# Mutating an antibody Fv against DNA gyrase subunit A

The target is DNA gyrase subunit A from Micrococcaceae: MTPEEELQNQRETLMILEVIIQAIDRHEEVFQAIENTESHVEALAALKELLGVGDMRARVVLDMQVRRFTVSERRNVEEQISLLKQEIGALD

The starting Fv, numbered sequentially along each chain: VH: QVQLQQSGAELVRAGSSVKMSCKASGYTYKYAAINWVKQRPGQGLEWIGYIDQRNGDTSYNEKFKGKTTLTVDRSSSTAYMQLRSLTSEDAAVYFCARHIIYSSLVNLLFFDSWGQGTTLTVSS VL: DIQMTQTTSSLSASLGDRVTISCRASQDIYYKVNWYQQKPDGTVKLLIYYLDTLQSGVPSRFSGSGSGTDYSLTISNLEHEDIATYFCQQYKSLPVTFGGGTKLEIK

The two are predicted to dock like this:
Amino acid sequence: MTPEEELQNQRETLMILEVIIQAIDRHEEVFQAIENTESHVEALAALKELLGVGDMRARVVLDMQVRRFTVSERRNVEEQISLLKQEIGALD
Amino acid sequence: QVQLQQSGAELVRAGSSVKMSCKASGYTYKYAAINWVKQRPGQGLEWIGYIDQRNGDTSYNEKFKGKTTLTVDRSSSTAYMQLRSLTSEDAAVYFCARHIIYSSLVNLLFFDSWGQGTTLTVSS
Amino acid sequence: DIQMTQTTSSLSASLGDRVTISCRASQDIYYKVNWYQQKPDGTVKLLIYYLDTLQSGVPSRFSGSGSGTDYSLTISNLEHEDIATYFCQQYKSLPVTFGGGTKLEIK
């Protein structure tokens, strides 16, 4: 994997971590958006509009294990984001 | 560049043990795990398990739990797999492969970097 | 364990063709499929993850699709470098499992 390819992978990783944080912070809106949908396809469309993301990141949100939403888990994801931004900045 | 460098081919007697290595380089991001995958001719690919590079936590395929031990040396960024009580069924190519750890809320198990493979031959 | 089946073990096609490689899961895997390429020298690389997301550095002639239990890798405009074996892999549940592979040859 070239340095340029790894940098792009790290940017993709960051976008995934950021949508996880967004979904945690807006969890009531996320549940409201999908609870009235009749299919996986409708749920994906609702989440894409709510969160302003494409298909892959909306699927990530739908797959989140909501039973594990805790303050400590949010803090862990924020730490991962911080470390990854430092790595991306060092490669730029 | 991201690289997983595996130890060389092994020829080992049945009944003994072998330990092979996978050295990770080209990244410092610590939220990653090393997976091990077995490939026998005509049998496809089998997932053995992974080890978290940061904290050493493991997840094993039940099929391999009594056969394998996964370890990591964080100071050298090297993961190890030990296979015990070798039989002819253990003769295979073994790959190490990386996945990124995102959170306990999300499990994205895709292997974005692969080692070159270590060939294990078992003699009787 | 979730079984992944690639019923076509071997496939021949011509340069420039469009080829579709199929993979069937023993239960719904909710788009949680990845695709790998193994070259004749044994090297393995990720092509597509999470149904249809192209890995960095992979040509856009590769694409993924499917839903439920039925998934596909499509290679458009075949090139000689596409001679390889292609594996699907699910991660809906542990243990992650692979299809048996589809060997692609170019005549």

Every structure and binding effect described here is computed, not measured.

## Light-chain K32E

Q: What does reversing a charge in CDR-L1 do?

A: The modelled interface deteriorates sharply. In the parent, the best design so far, K32 forms a salt bridge with target D63. The variant has no reliable pose, probably because glutamate turns that attraction into repulsion.

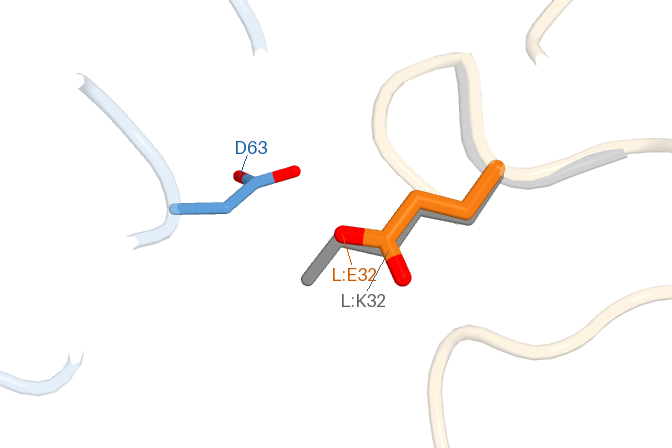
Light-chain K32E overlaid on the parent's pose near target D63, with the old side chain gray, the new orange and the target blue. In every panel, a dashed line is a polar contact in that particular model; the discussion ignores those that don't recur across predictions.

## Light-chain L51M

Q: How does a more flexible side chain fare in CDR-L2?

A: Predicted binding is essentially unchanged, so the parent stays. Leucine rests against target R59 while methionine only grazes it, suggesting that this contact contributes little.

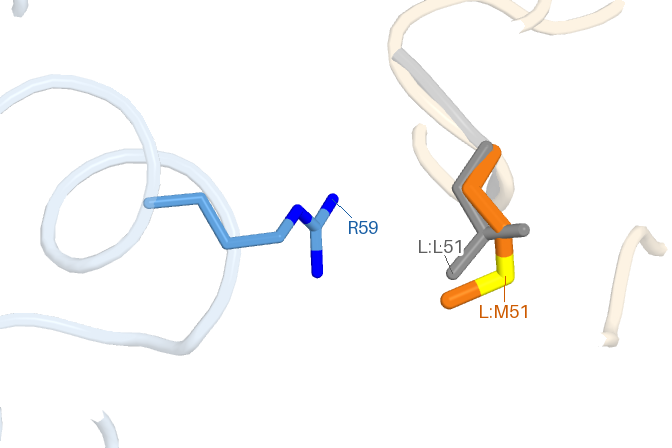
Light-chain L51M beside target R59.

## Heavy-chain L105M

Q: What does the same swap do in CDR-H3?

A: The modelled interface holds level, and leucine stays. Methionine preserves the contacts with target I24, R68, F69 and E73 and the backbone hydrogen bond to Q65. It also reaches target M64, without evident benefit.

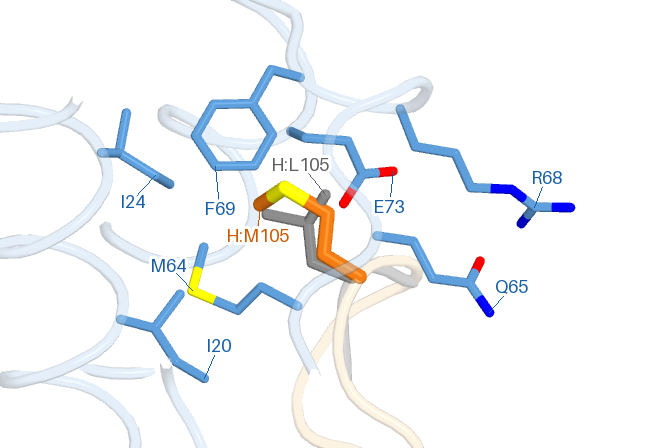
Heavy-chain L105M among target I24, M64, Q65, R68, F69 and E73.

## Heavy-chain Y29F and L105F

Q: What if phenylalanine enters both CDR-H1 and CDR-H3?

A: By the model, binding is about as likely, and neither mutation is kept. Position 29 gives up target L84 and E87, F105 lies against only target R68 and E73, and heavy-chain V2 loses its backbone bond to target M1. The lost contacts appear dispensable.

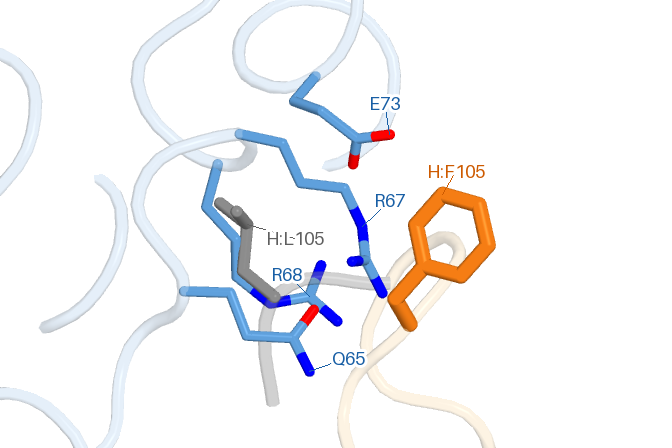
Heavy-chain L105F near target R68 and E73, with the parent overlaid on the variant's pose.

## Heavy-chain D112L

Q: What follows when a CDR-H3 acid becomes hydrophobic?

A: Predicted binding hardly moves, and aspartate stays. D112 brushes target M1 and N9, leucine only M1. Elsewhere, heavy-chain S104 loses its backbone bond to target E73 and heavy-chain V106 leaves target I20 and V60, at no apparent net cost.

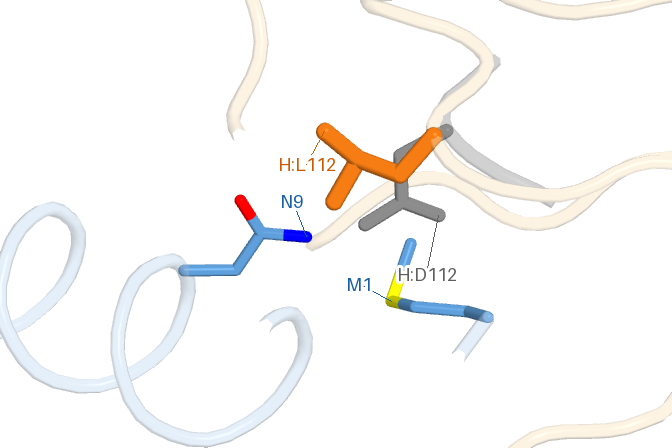
Heavy-chain D112L near target M1 and N9.

## Heavy-chain R98Y and L105M

Q: How does tyrosine at the base of CDR-H3 combine with the earlier methionine?

A: The pair is predicted to impair binding severely and is dropped. The parent's R98 makes a salt bridge with target E6, whereas the variant cannot be placed with confidence. Since L105M alone is neutral, R98Y is the likelier cause, through lost charge or altered shape.

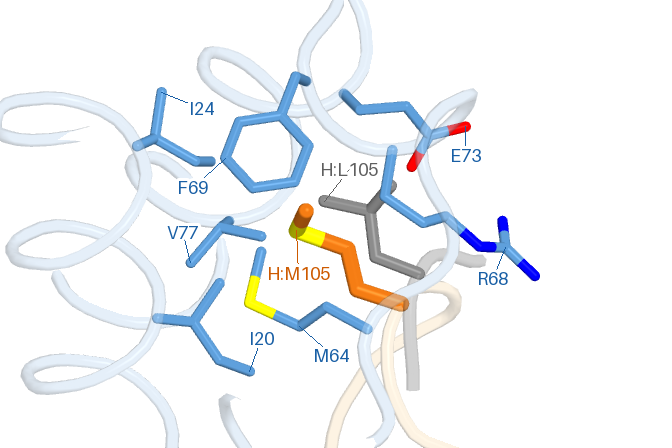
Heavy-chain L105M among target I24, M64, R68, F69 and E73.

## Heavy-chain Y29L and L108K

Q: What comes of leucine in CDR-H1 with lysine in CDR-H3?

A: This variant is far less likely to bind, by the model, and the parent stands. Y29 contacts target L84 and E87, and L108 sits against target I16, but no dependable pose emerges after mutation. A charge beside hydrophobic I16 could be costly, although neither mutation is tested alone.

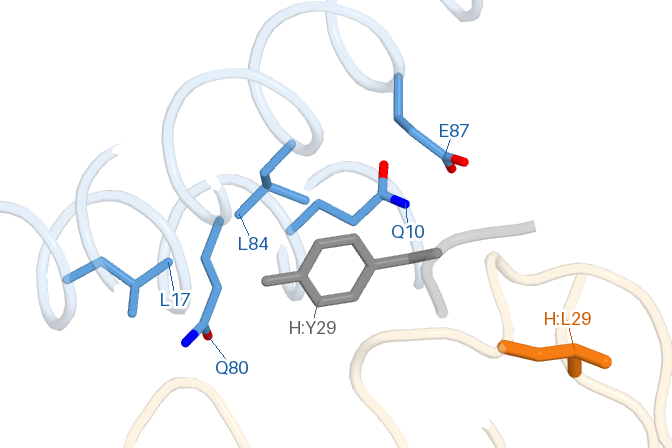
Heavy-chain Y29L overlaid on the parent's pose near target L84 and E87.

## Heavy-chain Y29T and L108F

Q: What about threonine and phenylalanine at those positions?

A: Again the modelled interface deteriorates greatly, leaving no trustworthy pose, and both are discarded. Phenylalanine is uncharged, so charge cannot explain both results. The surface at target I16 may need leucine's shape, or heavy-chain position 29 may need an aromatic ring.

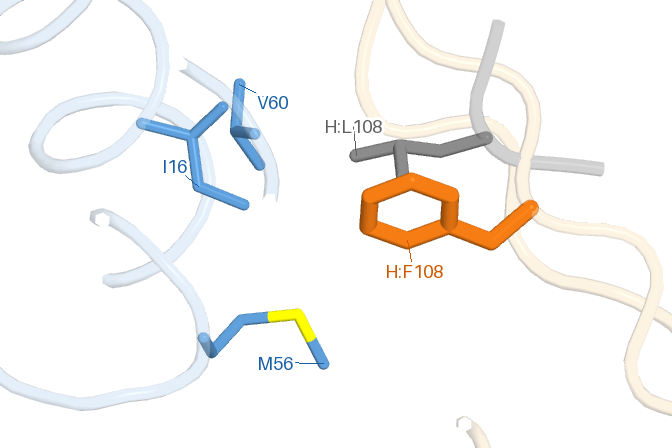
Heavy-chain L108F near target I16, M56 and V60.

## Light-chain Y31D

Q: How does an acid compare with a ring in CDR-L1?

A: The two are roughly equal in predicted binding, so tyrosine remains. Packing against target H40 and R59 gives way to a salt bridge with R59, while light-chain Y50 loses its hydrogen bond to target D63. Gains and losses plausibly cancel.

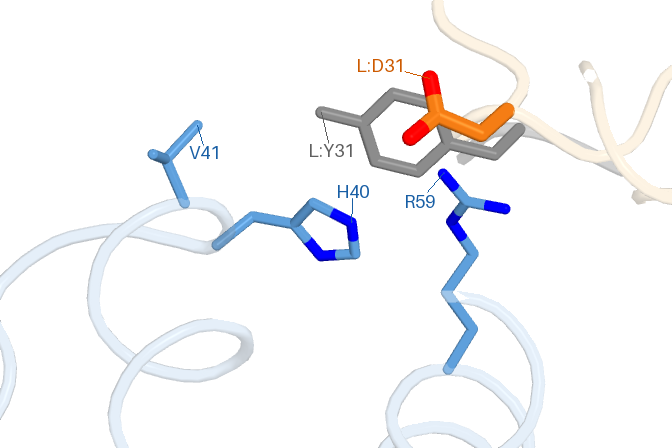
Light-chain Y31D near target H40, V41 and R59.

## Heavy-chain R98H

Q: What happens with histidine at the base of CDR-H3?

A: It is predicted to impair binding heavily, so arginine stays. No convincing pose is found. Shorter and mostly neutral, histidine may neither bridge to target E6 nor support the loop as arginine does.

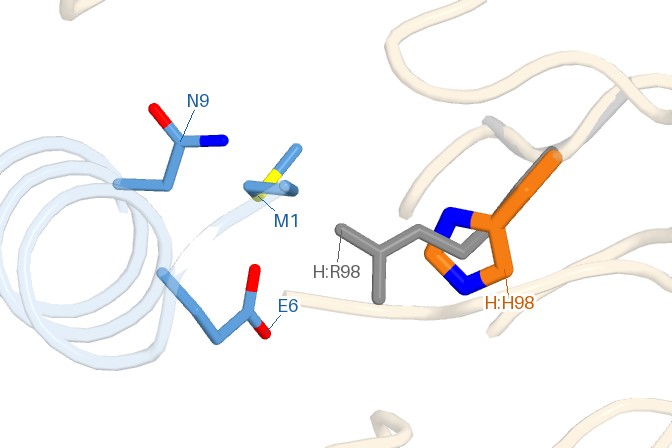
Heavy-chain R98H overlaid on the parent's pose near target M1, E6 and N9.

## Heavy-chain V106W

Q: What does a much larger side chain do in mid-CDR-H3?

A: The modelled interface improves, and this variant becomes the parent. Valine touches target I20 and V60, while tryptophan retains only V60. Heavy-chain S103 gains a hydrogen bond to target R68, S104 loses its backbone bond to target E73, and L105 trades target I24 and Q65 for R67. The benefit may come from the loop resettling around the larger ring.

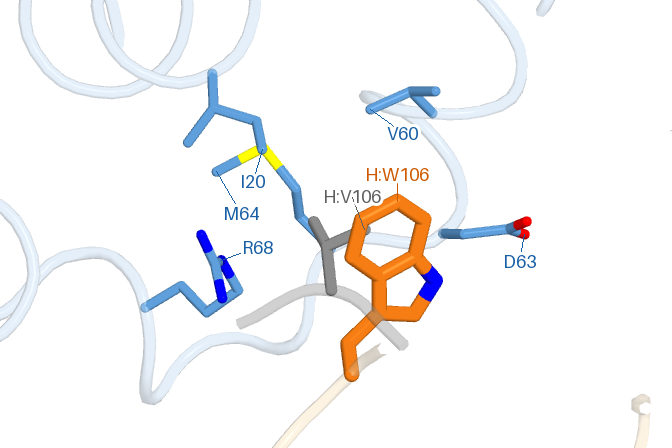
Heavy-chain V106W among target I20, V60, D63, M64 and R68.

## Light-chain Y91F

Q: What is the effect of removing a hydroxyl from CDR-L3?

A: The mutation is predicted to improve binding greatly and is carried forward. Neither ring contacts the target consistently. Heavy-chain Q1 picks up target T2, while hydrogen bonds to target R68, D63 and N9 disappear from heavy-chain S103, light-chain Y50 and light-chain S56, respectively. These contacts do not explain the gain.

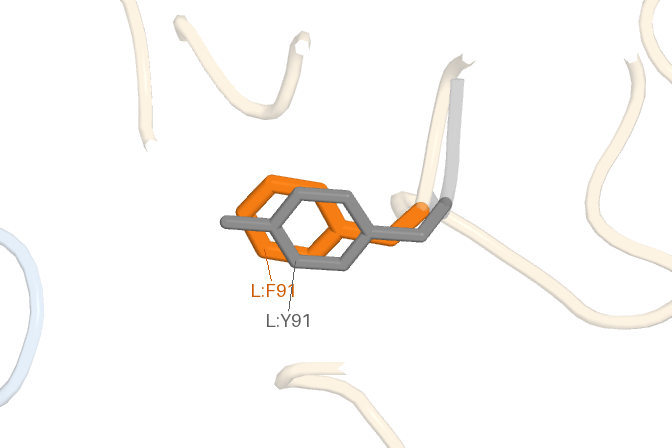
Light-chain Y91F, with no target residue close enough to draw.

## Heavy-chain I101T and S103G

Q: How do two smaller residues in CDR-H3 fare?

A: The variant is more likely to bind, by the model, and becomes the parent. The old residues only skim the target, but both new ones make backbone hydrogen bonds to target Q80, and heavy-chain S104 regains its backbone bond to target E73. Smaller residues, including flexible glycine, may let the backbone approach more closely, though neither earns separate credit. The gain comes despite heavy-chain Q1 and Y29 leaving target T2 and L84, and heavy-chain R98 losing its salt bridge to target E6.

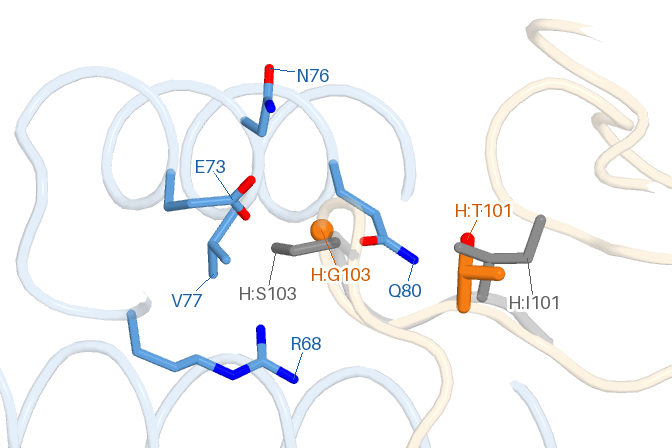
Heavy-chain I101T and S103G near target R68, E73 and Q80.

## Heavy-chain N107L

Q: What if a CDR-H3 amide becomes hydrophobic?

A: Expected binding is much the same, and asparagine stays. It lightly touches target D63 and R68, while leucine makes no lasting contact, so this position seems peripheral.

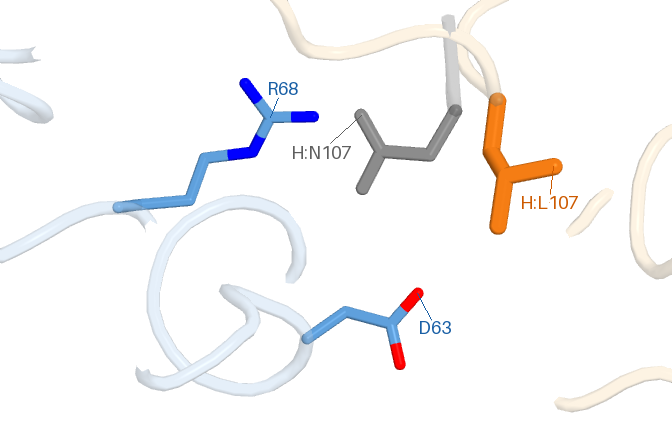
Heavy-chain N107L near target D63 and R68.

## Light-chain Y50Q and T53E

Q: What do an amide and an acid do in CDR-L2?

A: The modelled interface deteriorates, and the parent is retained. Y50 covers target M56, R59 and V60, whereas glutamine holds only R59 and loses the bond to its backbone. E53 sits more firmly on target M56 than threonine does. Heavy-chain Q1 gains target E6 and heavy-chain Y31 gains target N76 and E79, but light-chain Y31 leaves target H40. Lost aromatic packing is a plausible cause, although the mutations are not separated.

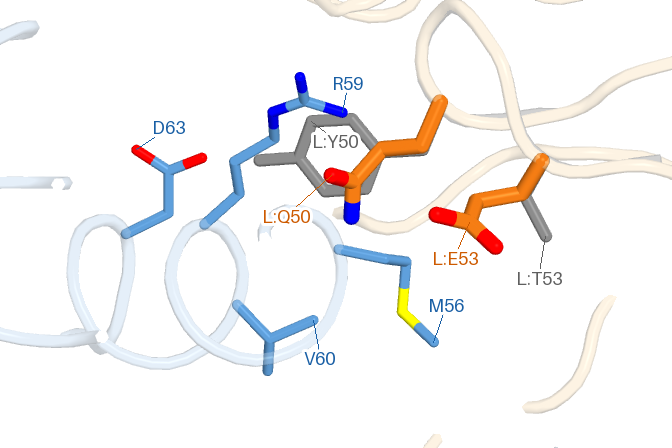
Light-chain Y50Q and T53E near target M56, R59, V60 and D63.

## What this target wants from a binder

The best design combines heavy-chain I101T, S103G and V106W with light-chain Y91F, and by the model it is far more likely to bind than the starting Fv.

Its sequence: VH: QVQLQQSGAELVRAGSSVKMSCKASGYTYKYAAINWVKQRPGQGLEWIGYIDQRNGDTSYNEKFKGKTTLTVDRSSSTAYMQLRSLTSEDAAVYFCARHITYGSLWNLLFFDSWGQGTTLTVSS VL: DIQMTQTTSSLSASLGDRVTISCRASQDIYYKVNWYQQKPDGTVKLLIYYLDTLQSGVPSRFSGSGSGTDYSLTISNLEHEDIATYFCQQFKSLPVTFGGGTKLEIK

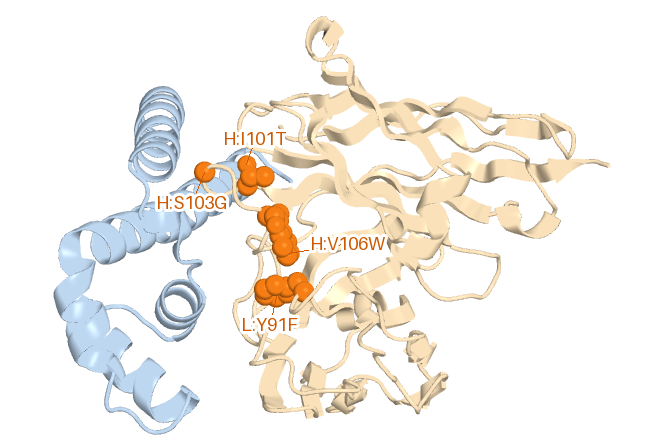
The final complex, with the target pale blue, the binder pale orange and the mutated side chains as orange spheres.

In the heavy chain, the predictions favor small residues at 101 and 103 within a CDR-H3 whose backbone bonds to target Q80 and E73. Hydrophobic side chains flank these bonds, with Y102 on target T13, I16 and L17, and L108 now on target V60. Tryptophan is preferred to valine at 106, while 105 tolerates several large hydrophobic residues in the starting background. CDR-H1 adds Y31 against target Q80 and L83, and a salt bridge from K30 to target E79.

In the light chain, they favor positive K32 opposite target D63, aromatic Y50 over target M56, R59 and V60, and phenylalanine at 91, away from direct contact.

They disfavor an acid at light-chain 32, the light-chain Y50Q and T53E pair, and replacing heavy-chain Y29 and L108 together. They also favor keeping arginine at heavy-chain 98, even though the best design does without its salt bridge.